# Designing an antibody Fv against a PqqD family protein

A tyrosine on a β-strand is the landmark of this site on a PqqD family protein from the Bacillus cereus group. In the starting antibody Fv, side chains from both VH and VL gather around it. All structures and binding effects described here are computed, and none is measured.

Target sequence: MIIRQNDMVSSTIHDEEVVLLDMSKEIYYGLEGATMLLWNELSDGPVDTIKILEKWKSKYDHSEEEVEHIFSQSLHELTSRDLVVIDT

Starting Fv: VH: EVQLVQSGAEVKKPGSSVKVSCKASGGTFSSYIISWVRQAPGQGLEWMGGYFPGLGITNYAQKFQGRVTITADESTSTAYMELSSLRSEDTAVYYCAREEFHKHLTKYVRSLYILYWGQGTLVTVSS VL: DIQMTQSPSSLSASVGDRVTITCRASQSIETNVNWYQQKPGKAPKLLIYDASNLQSGVPSRFSGSGSGTDFTLTISSLQPEDFATYYCQQSLTIRVTFGQGTKLEIK

In silico complex, binder last:
């Protein structure tokens, strides 16, 4: 699936975390760890989740099952808050 | 060490303005949200507004919109709250407070809490 | 704005009692609630963050629970130093709101 950052979200980097402001909901979020990494994968526009997942499987010294779980959890955390949007 | 040191108590007349300072030490000033919270005698906590230097965003509570101005001087790490057109019901202790993202061991999407408060500044409005 | 309705507004209890304070949000805030203790003449002190997490240095007799709209602060065995006013605060939106407070008096 193709995913992208929500256009109504401003971001800035502080002390190894990403701070988000959702301007439509007026909510601040702090991202760290896998959610920060996933957010940053989308900095240059929409990306296919398959490509991100393949990148993570090759980059991290974890089983493919562990990487898939971490990725799926991170994606759910961002999409459930409308911080990341699914384009199809 | 994180400290928020506020300016001293003030006595003001109705119709005047007050400007309270809050000098922050410890950490990077642009990394945190500085909020202003007041408490009238015997009453609860009331958020007035906040400033986030990292995004350049200032927000005010609707009740204070048009009377409160929150500013900062990043070179001195000092935030200011100015309240105009003072009335007797503005008599309160005014706190500055630093909002931070909590450090949750099992969550990577975090929300804010207030860990550090200034000592409070009593503003008395009397005729 | 999200309103936080706290109850009771005051209560009296004896040392050793289990005390429960509740807070209700006007809309779902998930777990985005913090609890503060305030003693007379002092700034508030963070007790519980994100509904259920105990802040460092806070005694284990304090606990928090809830999600959605209904939240609870519990003191399992009340101590004399727990005389204070307690506030909930929603942490979902940038427009911070507090409950009106619960004054806890020790008999």
């Amino acid at each position: 699936m193709i995913i992208r950052q929500n256009d109504m979200v401003s971001s800035t980097i502080h002390d190894e975390e990403v701070v988000l402001l959702d301007m439509s909901k007026e909510i601040y979020y702090g991202l760290e760890g896998a959610t920060m990494l996933l957010w940053n994968e989308l900095s240059d526009g929409p990306v296919d989740t398959i490509k991100i997942l393949e990148k993570w499987k090759s980059k991290y010294d974890h089983s493919e099952e562990e990487v898939e779980h971490i990725f799926s959890q991170s994606l759910h955390e961002l999409t459930s808050r409308d911080l990341v949007v699914i384009d199809t | 060490e994180v400290q928020l040191v506020q300016s001293g108590a003030e006595v003001k007349k109705p119709g005047s303005s007050v400007k309270v300072s809050c000098k922050a030490s410890g950490g990077t000033f642009s990394s945190y949200i500085i909020s202003w919270v007041r408490q009238a005698p015997g009453q609860g906590l009331e958020w007035m507004g906040g400033y986030f230097p990292g995004l350049g965003i200032t927000n005010y509570a609707q009740k204070f919109q048009g009377r409160v101005t929150i500013t900062a001087d990043e070179s001195t790490s000092t935030a200011y709250m100015e309240l105009s057109s003072l009335r007797s019901e503005d008599t309160a202790v005014y706190y500055c407070a630093r909002e931070e993202f909590h450090k949750h061991l099992t969550k990577y999407v975090r929300s804010l809490y207030i860990l550090y408060w200034g000592q409070g500044t009593l503003v008395t409005v009397s005729s | 704005d999200i309103q936080m309705t706290q109850s009771p507004s005051s209560l009296s209890a004896s040392v050793g009692d289990r005390v429960t304070i509740t807070c209700r949000a006007s809309q779902s805030i998930e777990t985005n609630v913090n609890w503060y203790q305030q003693k007379p003449g002092k700034a508030p002190k963070l007790l519980i963050y994100d509904a259920s997490n105990l802040q460092s240095g806070v005694p284990s007799r304090f606990s928090g629970s809830g999600s959605g709209t209904d939240f609870t602060l519990t003191i399992s065995s009340l101590q004399p130093e727990d005389f204070a006013t307690y506030y909930c605060q929603q942490s979902l939106t940038i427009r911070v709101t507090f409950g009106q407070g619960t004054k806890l008096e020790i008999k």

The tyrosine is target Y28, and its strand runs from E26 to L31. Other strands contribute T12, V19 and L21, and a helix presents E77 and R81. Binder residues carry the prefix VH or VL, and unprefixed residues belong to the target. Numbering is sequential along each chain and follows no antibody scheme.

Mutant 1 is VH S30→K + VH L55→R + VL I94→E. Initially VH S30 grazes H14, VH L55 rests on S11 and T12, and VL I94 lies along E26, I27 and Y28, pairing backbones with E26. Predicted binding is reduced, and the start remains the running best. No reliable pose emerges, so it is only a guess that charges in place of two hydrophobic contacts are responsible.

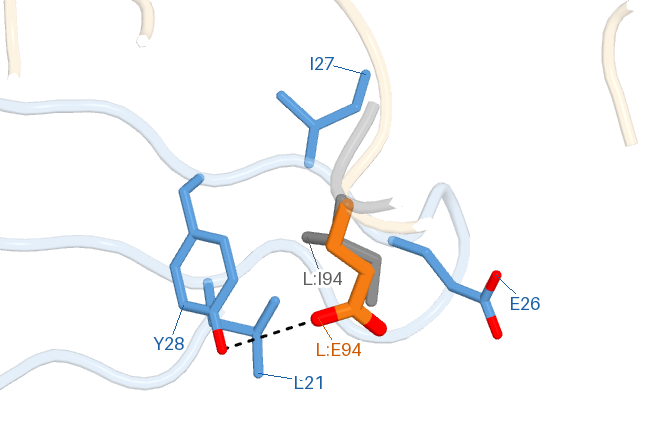
VL I94→E beside L21, E26, I27 and Y28, with the old side chain gray, the new one orange and target residues blue. The close-ups each come from a single predicted structure, whose polar contacts are dashed; the text goes by what most predictions agree on, which may be fewer bonds.

Mutant 2 is VH I33→Y + VL T93→Q + VL R95→Y. VH I33 touches Y28, VL T93 skims K25 through I27, and VL R95 forms a salt bridge with E26. The calculation disfavors the set, which is dropped. The pose is again uncertain, although crowding near Y28 and loss of the charge pair are plausible costs.

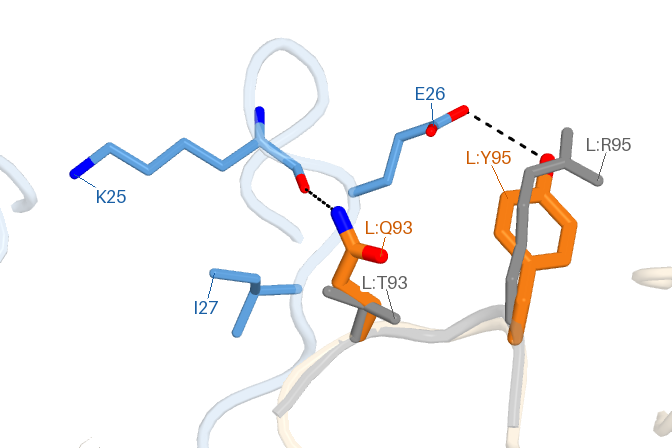
VL T93→Q + VL R95→Y near K25, E26 and I27.

Mutant 3 is VH R110→L, in CDR-H3. The arginine makes a salt bridge with E32 and a backbone hydrogen bond with G30. Predicted affinity increases, and this becomes the running best. The leucine contacts V19, Y28, Y29 and G30, and its backbone now pairs with Y28, while that of VH Y108 moves from E32 to G30. VH G54 also gains a hydrogen bond to T12. The loop appears to slide along the strand into a hydrophobic fit worth more than the salt bridge.

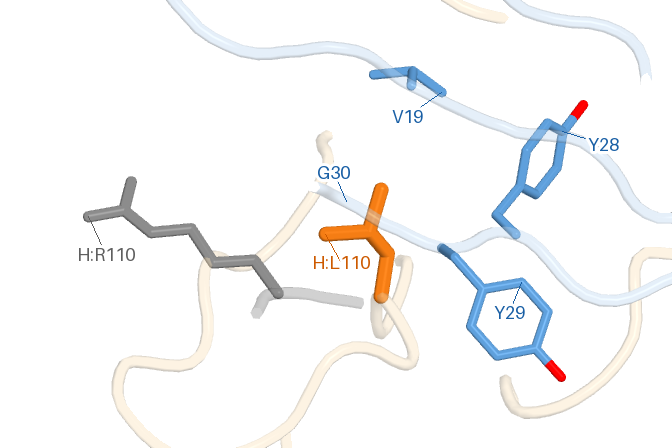
VH R110→L with V19, Y28, Y29 and G30, the old binder overlaid on the new pose.

Mutant 4 is VH F52→R + VH L55→I, both in CDR-H2. The phenylalanine sits against T12 and Y28, and the leucine covers S10, S11, T12 and L21. The result is a large predicted loss, and neither is kept. VH R52 hydrogen-bonds to Y28 but leaves T12, while VH I55 retains only T12. The thinner coverage probably outweighs the new polar bond.

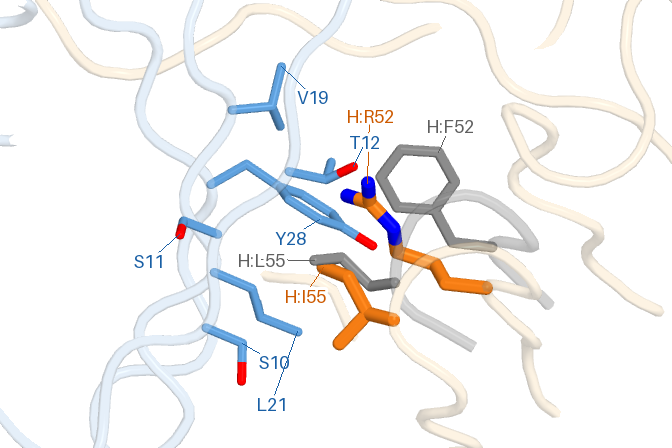
VH F52→R + VH L55→I among S10, T12, L21 and Y28.

Mutant 5 is VH F52→V + VH G54→L + VH L55→W, replacing the same two residues and the glycine whose backbone bonds to T12. Predicted affinity decreases, so the running best stands. The tryptophan spreads widely and hydrogen-bonds to S10, but the valine hardly reaches Y28, the bond to T12 disappears, and VH I57 loses L21 and M23. One enlarged contact apparently cannot repay the losses around it.

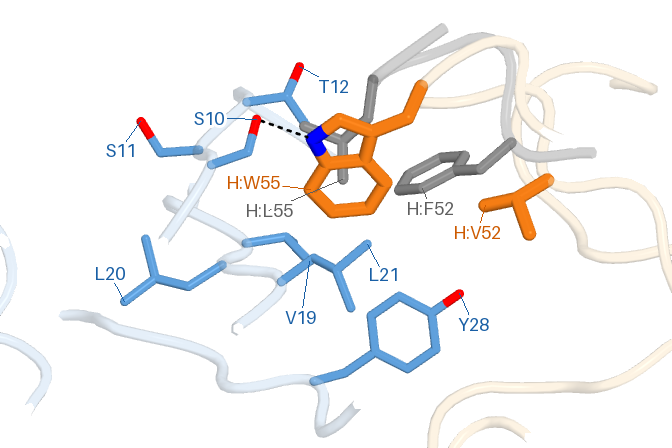
VH F52→V + VH L55→W with S10, T12, V19, L21 and Y28.

Mutant 6 is VH F52→Y + VH L55→M, again changing the ring on T12 and Y28 and the leucine beside L21. The pair is predicted to be neutral and is not carried forward. The tyrosine keeps the ring's contacts, and the methionine adds V19 and L20. Contacts lost elsewhere, with M23 and H14, may offset that extra reach.

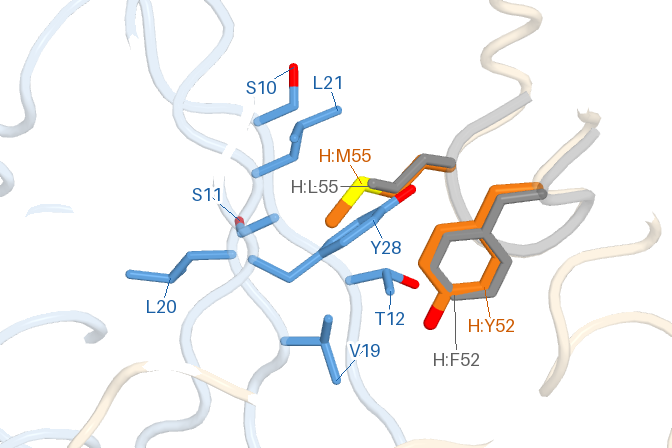
VH F52→Y + VH L55→M against T12, V19, L20, L21 and Y28.

Mutant 7 is VH Y108→L + VL L92→Y. VH Y108 meets L31, T35, E77 and R81 and pairs backbones with G30, while VL L92 leans on I27. Predicted binding is improved, and both mutations join the running best. VH L108 keeps the backbone bond and settles among Y29, L31 and R81, and VL Y92 stays on I27. Leucine may fit better between strand and helix, but the two effects cannot be separated.

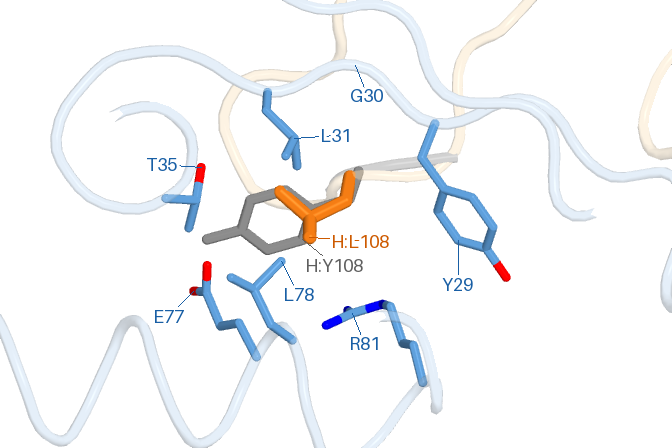
VH Y108→L amid Y29, G30, L31, T35, E77 and R81.

Mutant 8 is VH L55→M + VL N32→G + VL I94→R. VH L55 covers S10 through T12 and L21, VL N32 has no stable contact, and VL I94 touches E26 and Y28. The calculation favors the trio, and all are retained. The methionine again adds V19 and L20. VL R94 preserves the isoleucine's contacts and backbone bond, reaches L21, and takes over the E26 salt bridge from VL R95. Its long aliphatic stem and positive tip seem suited to a greasy patch beside an acid, though no mutant isolates it.

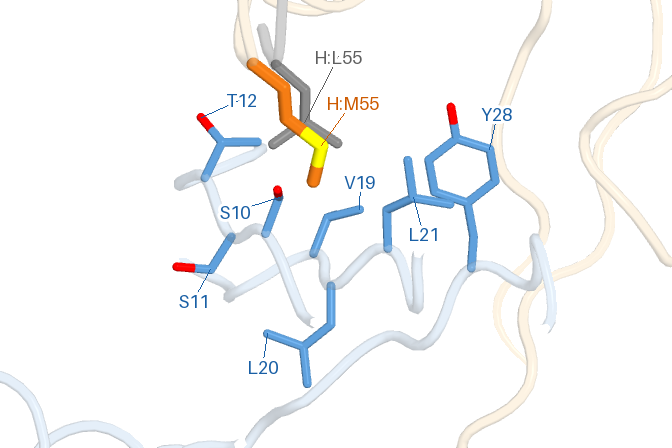
VH L55→M over S10, S11, T12, V19, L20 and L21.

Mutant 9 is VH I33→L + VL T93→M. The isoleucine abuts Y28, and the threonine only brushes K25, E26 and I27. This pair is predicted to be deleterious and is discarded. Both new residues keep the same partners, and VL R95 even regains its salt bridge, so the contacts do not explain the result.

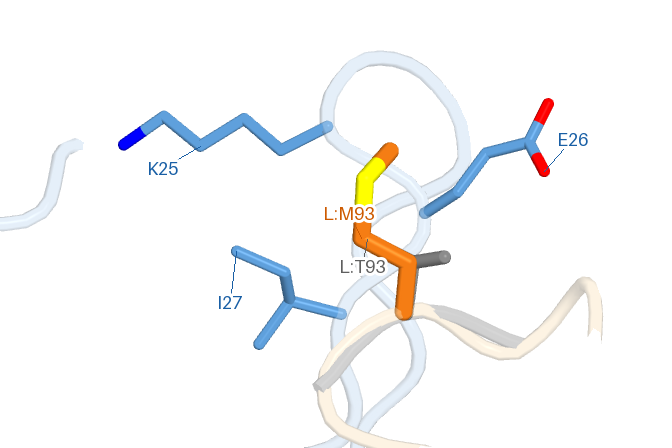
VL T93→M alongside K25, E26 and I27.

Mutant 10 is VH F101→M + VH K103→P + VL N53→S. VH F101 contacts H14, V19 and Y28, VH K103 forms a salt bridge with E32, and VL N53 has no lasting partner. A predicted gain makes this the running best. VH M101 touches only V19, VH P103 meets E17, and VL S53 remains unengaged. The sparser contacts offer no clear explanation, although proline might steady CDR-H3 in a useful shape.

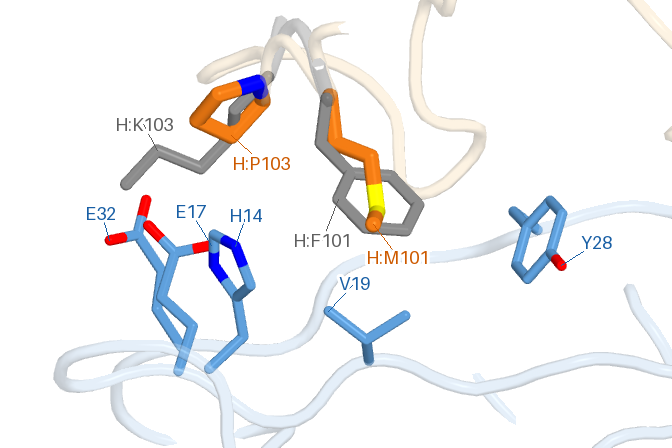
VH F101→M + VH K103→P with H14, E17, V19, Y28 and E32.

Mutant 11 is VH L108→I + VH V109→T + VL Y92→K. VH L108 now lies against Y29, L31 and E77, VH V109 spans I27 and Y29, and VL Y92 covers I27. Predicted affinity decreases sharply, and the set is rejected. VH I108 holds Y29, L31 and the G30 bond, but the threonine and lysine make only glancing contact. Losing hydrophobic cover around I27 is the likeliest cause.

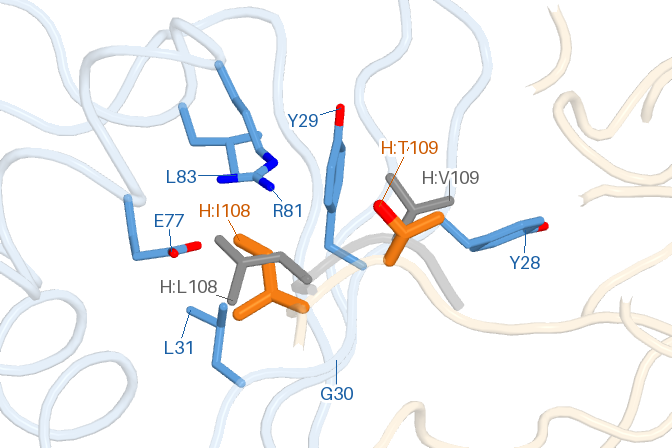
VH L108→I + VH V109→T near Y28, Y29, G30, L31 and R81.

Mutant 12 is VH T106→S + VH K107→P, at two CDR-H3 positions without persistent target contact. Predicted binding is reduced, leaving the running best in place. The serine grazes R81, the proline backbone hydrogen-bonds to it, and VH L108 gains L78. These additions do not account for a loss. Proline may constrain the loop unfavorably, or the lysine's charge may be missed on this acidic target.

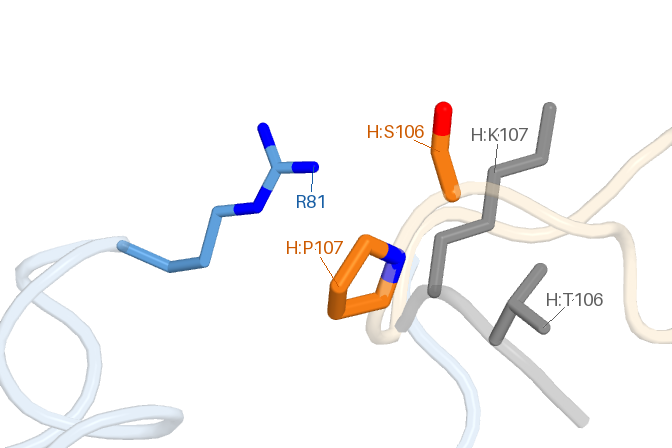
VH T106→S + VH K107→P next to R81.

Mutant 13 is VH L105→S + VH K107→P. The leucine lightly touches E32, and the lysine has no regular partner. The calculation strongly disfavors the pair, and it is dropped. VH P107 reaches E77, but VH V109 loses I27 and Y29, and VH L110 loses its backbone bond with Y28. Changes at the periphery seem to unseat the stretch of loop that grips the strand.

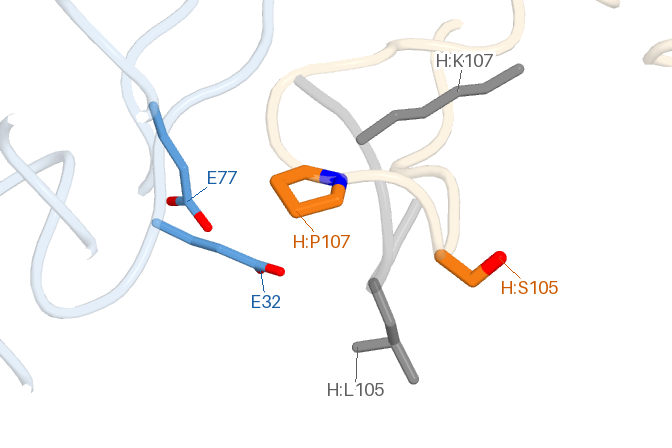
VH L105→S + VH K107→P with E32 and E77.

Mutant 14 is VH I33→L + VH G56→D + VH V109→L. VH I33 rests on Y28, VH G56 makes no consistent contact, and VH V109 fits against I27 and Y29. The outcome is a predicted loss, so none is adopted. VH L33 still meets Y28 and VH D56 finds no partner, while VH L109 only skims the surface despite being larger. Valine's shape may matter here, though the other two mutations could contribute.

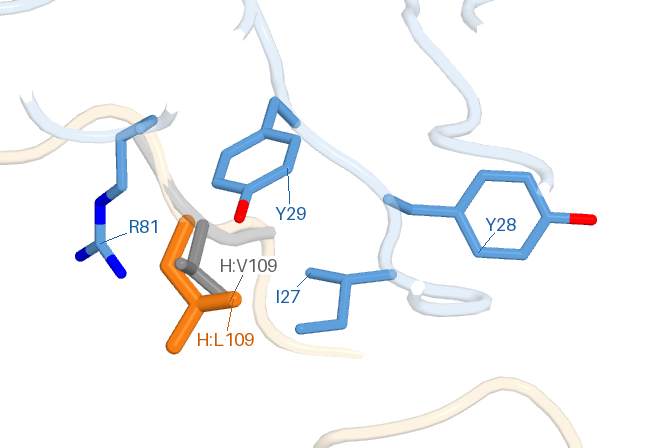
VH V109→L beside I27, Y28, Y29 and R81.

Mutant 15 is VH S31→Y + VH M55→F + VH L110→S. The VH S31 backbone bonds to H14, VH M55 covers S10 through T12 and V19 through L21, and VH L110 contacts V19 and Y28 through G30. Predicted binding is greatly reduced, and the running best holds. Both new rings find contacts, but VH S110 keeps only Y29, and the backbone bonds to Y28, G30 and T12 vanish. Given mutant 3, removal of the leucine is the leading suspect.

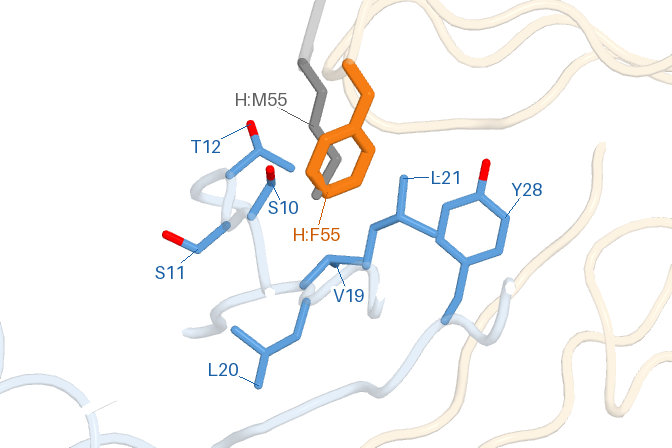
VH M55→F against S10, T12, V19, L21 and Y28.

Mutant 16 is VH Y32→A + VH H104→S + VH T106→S, replacing residues that lack stable target contacts. Predicted binding is essentially unchanged, and the set is not taken up. VH K107 gains a salt bridge with E77 and a hydrogen bond to R81, perhaps balancing lost contacts with Y29 and I27. Tolerance of VH T106→S here points toward the proline as the cost in mutant 12.

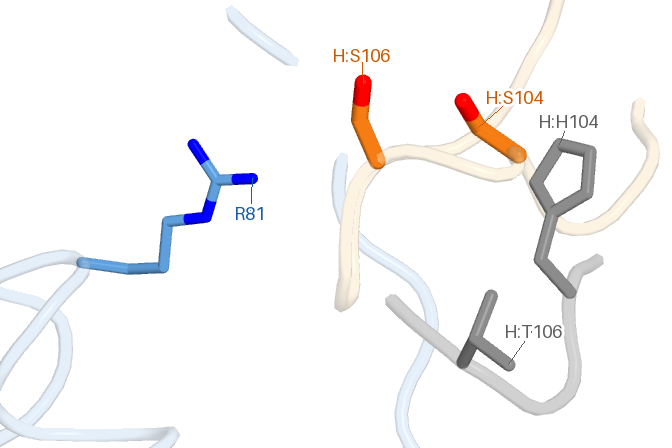
VH H104→S + VH T106→S with R81, the old binder overlaid on the new pose.

The overall best is mutant 10, whose predicted binding is greatly improved over the start and whose interface is modelled with confidence. It carries VH L55→M + VH F101→M + VH K103→P + VH Y108→L + VH R110→L, together with VL N32→G + VL N53→S + VL L92→Y + VL I94→R.

Final Fv: VH: EVQLVQSGAEVKKPGSSVKVSCKASGGTFSSYIISWVRQAPGQGLEWMGGYFPGMGITNYAQKFQGRVTITADESTSTAYMELSSLRSEDTAVYYCAREEMHPHLTKLVLSLYILYWGQGTLVTVSS VL: DIQMTQSPSSLSASVGDRVTITCRASQSIETGVNWYQQKPGKAPKLLIYDASSLQSGVPSRFSGSGSGTDFTLTISSLQPEDFATYYCQQSYTRRVTFGQGTKLEIK

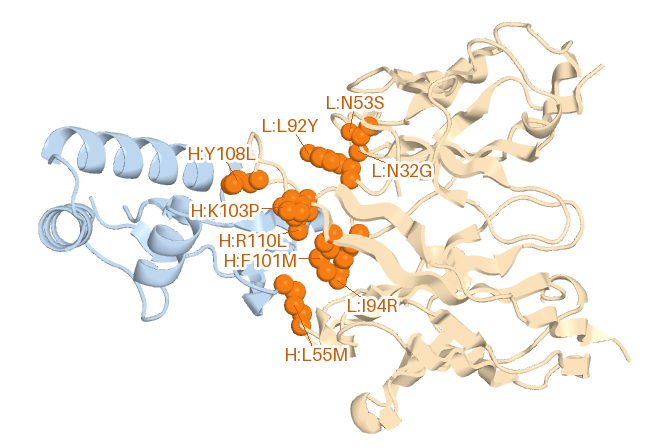
The whole final complex, with the target pale blue, the binder pale orange and side chains that differ from the start as orange spheres.

The predictions favor a binder that pairs its backbone with the Y28 strand and covers the neighboring side chains with hydrophobic groups. VH L108 bonds to G30, VH L110 to Y28, and VL R94 to E26. Leucine at VH 110 has the clearest support, being the only mutation tested alone. The combined mutants suggest leucine at VH 108, valine at VH 109, and a hydrophobic or aromatic residue over I27 at VL 92.

Around that core, the calculation favors isoleucine at VH 33, an aromatic ring at VH 52, glycine at VH 54, and methionine or leucine at VH 55 to span T12 and L21. Arginine at VL 94 complements E26, while methionine at VH 101 and proline at VH 103 belong to a favored set. Salt bridges to E32 appear dispensable.

Disfavored sets put small polar residues at VH 109 or VH 110, an acid facing E26, arginine at VH 52 or VH 55, or proline at VH 107. Extra contacts alone do not ensure a predicted gain, particularly when the backbone pairing is disturbed.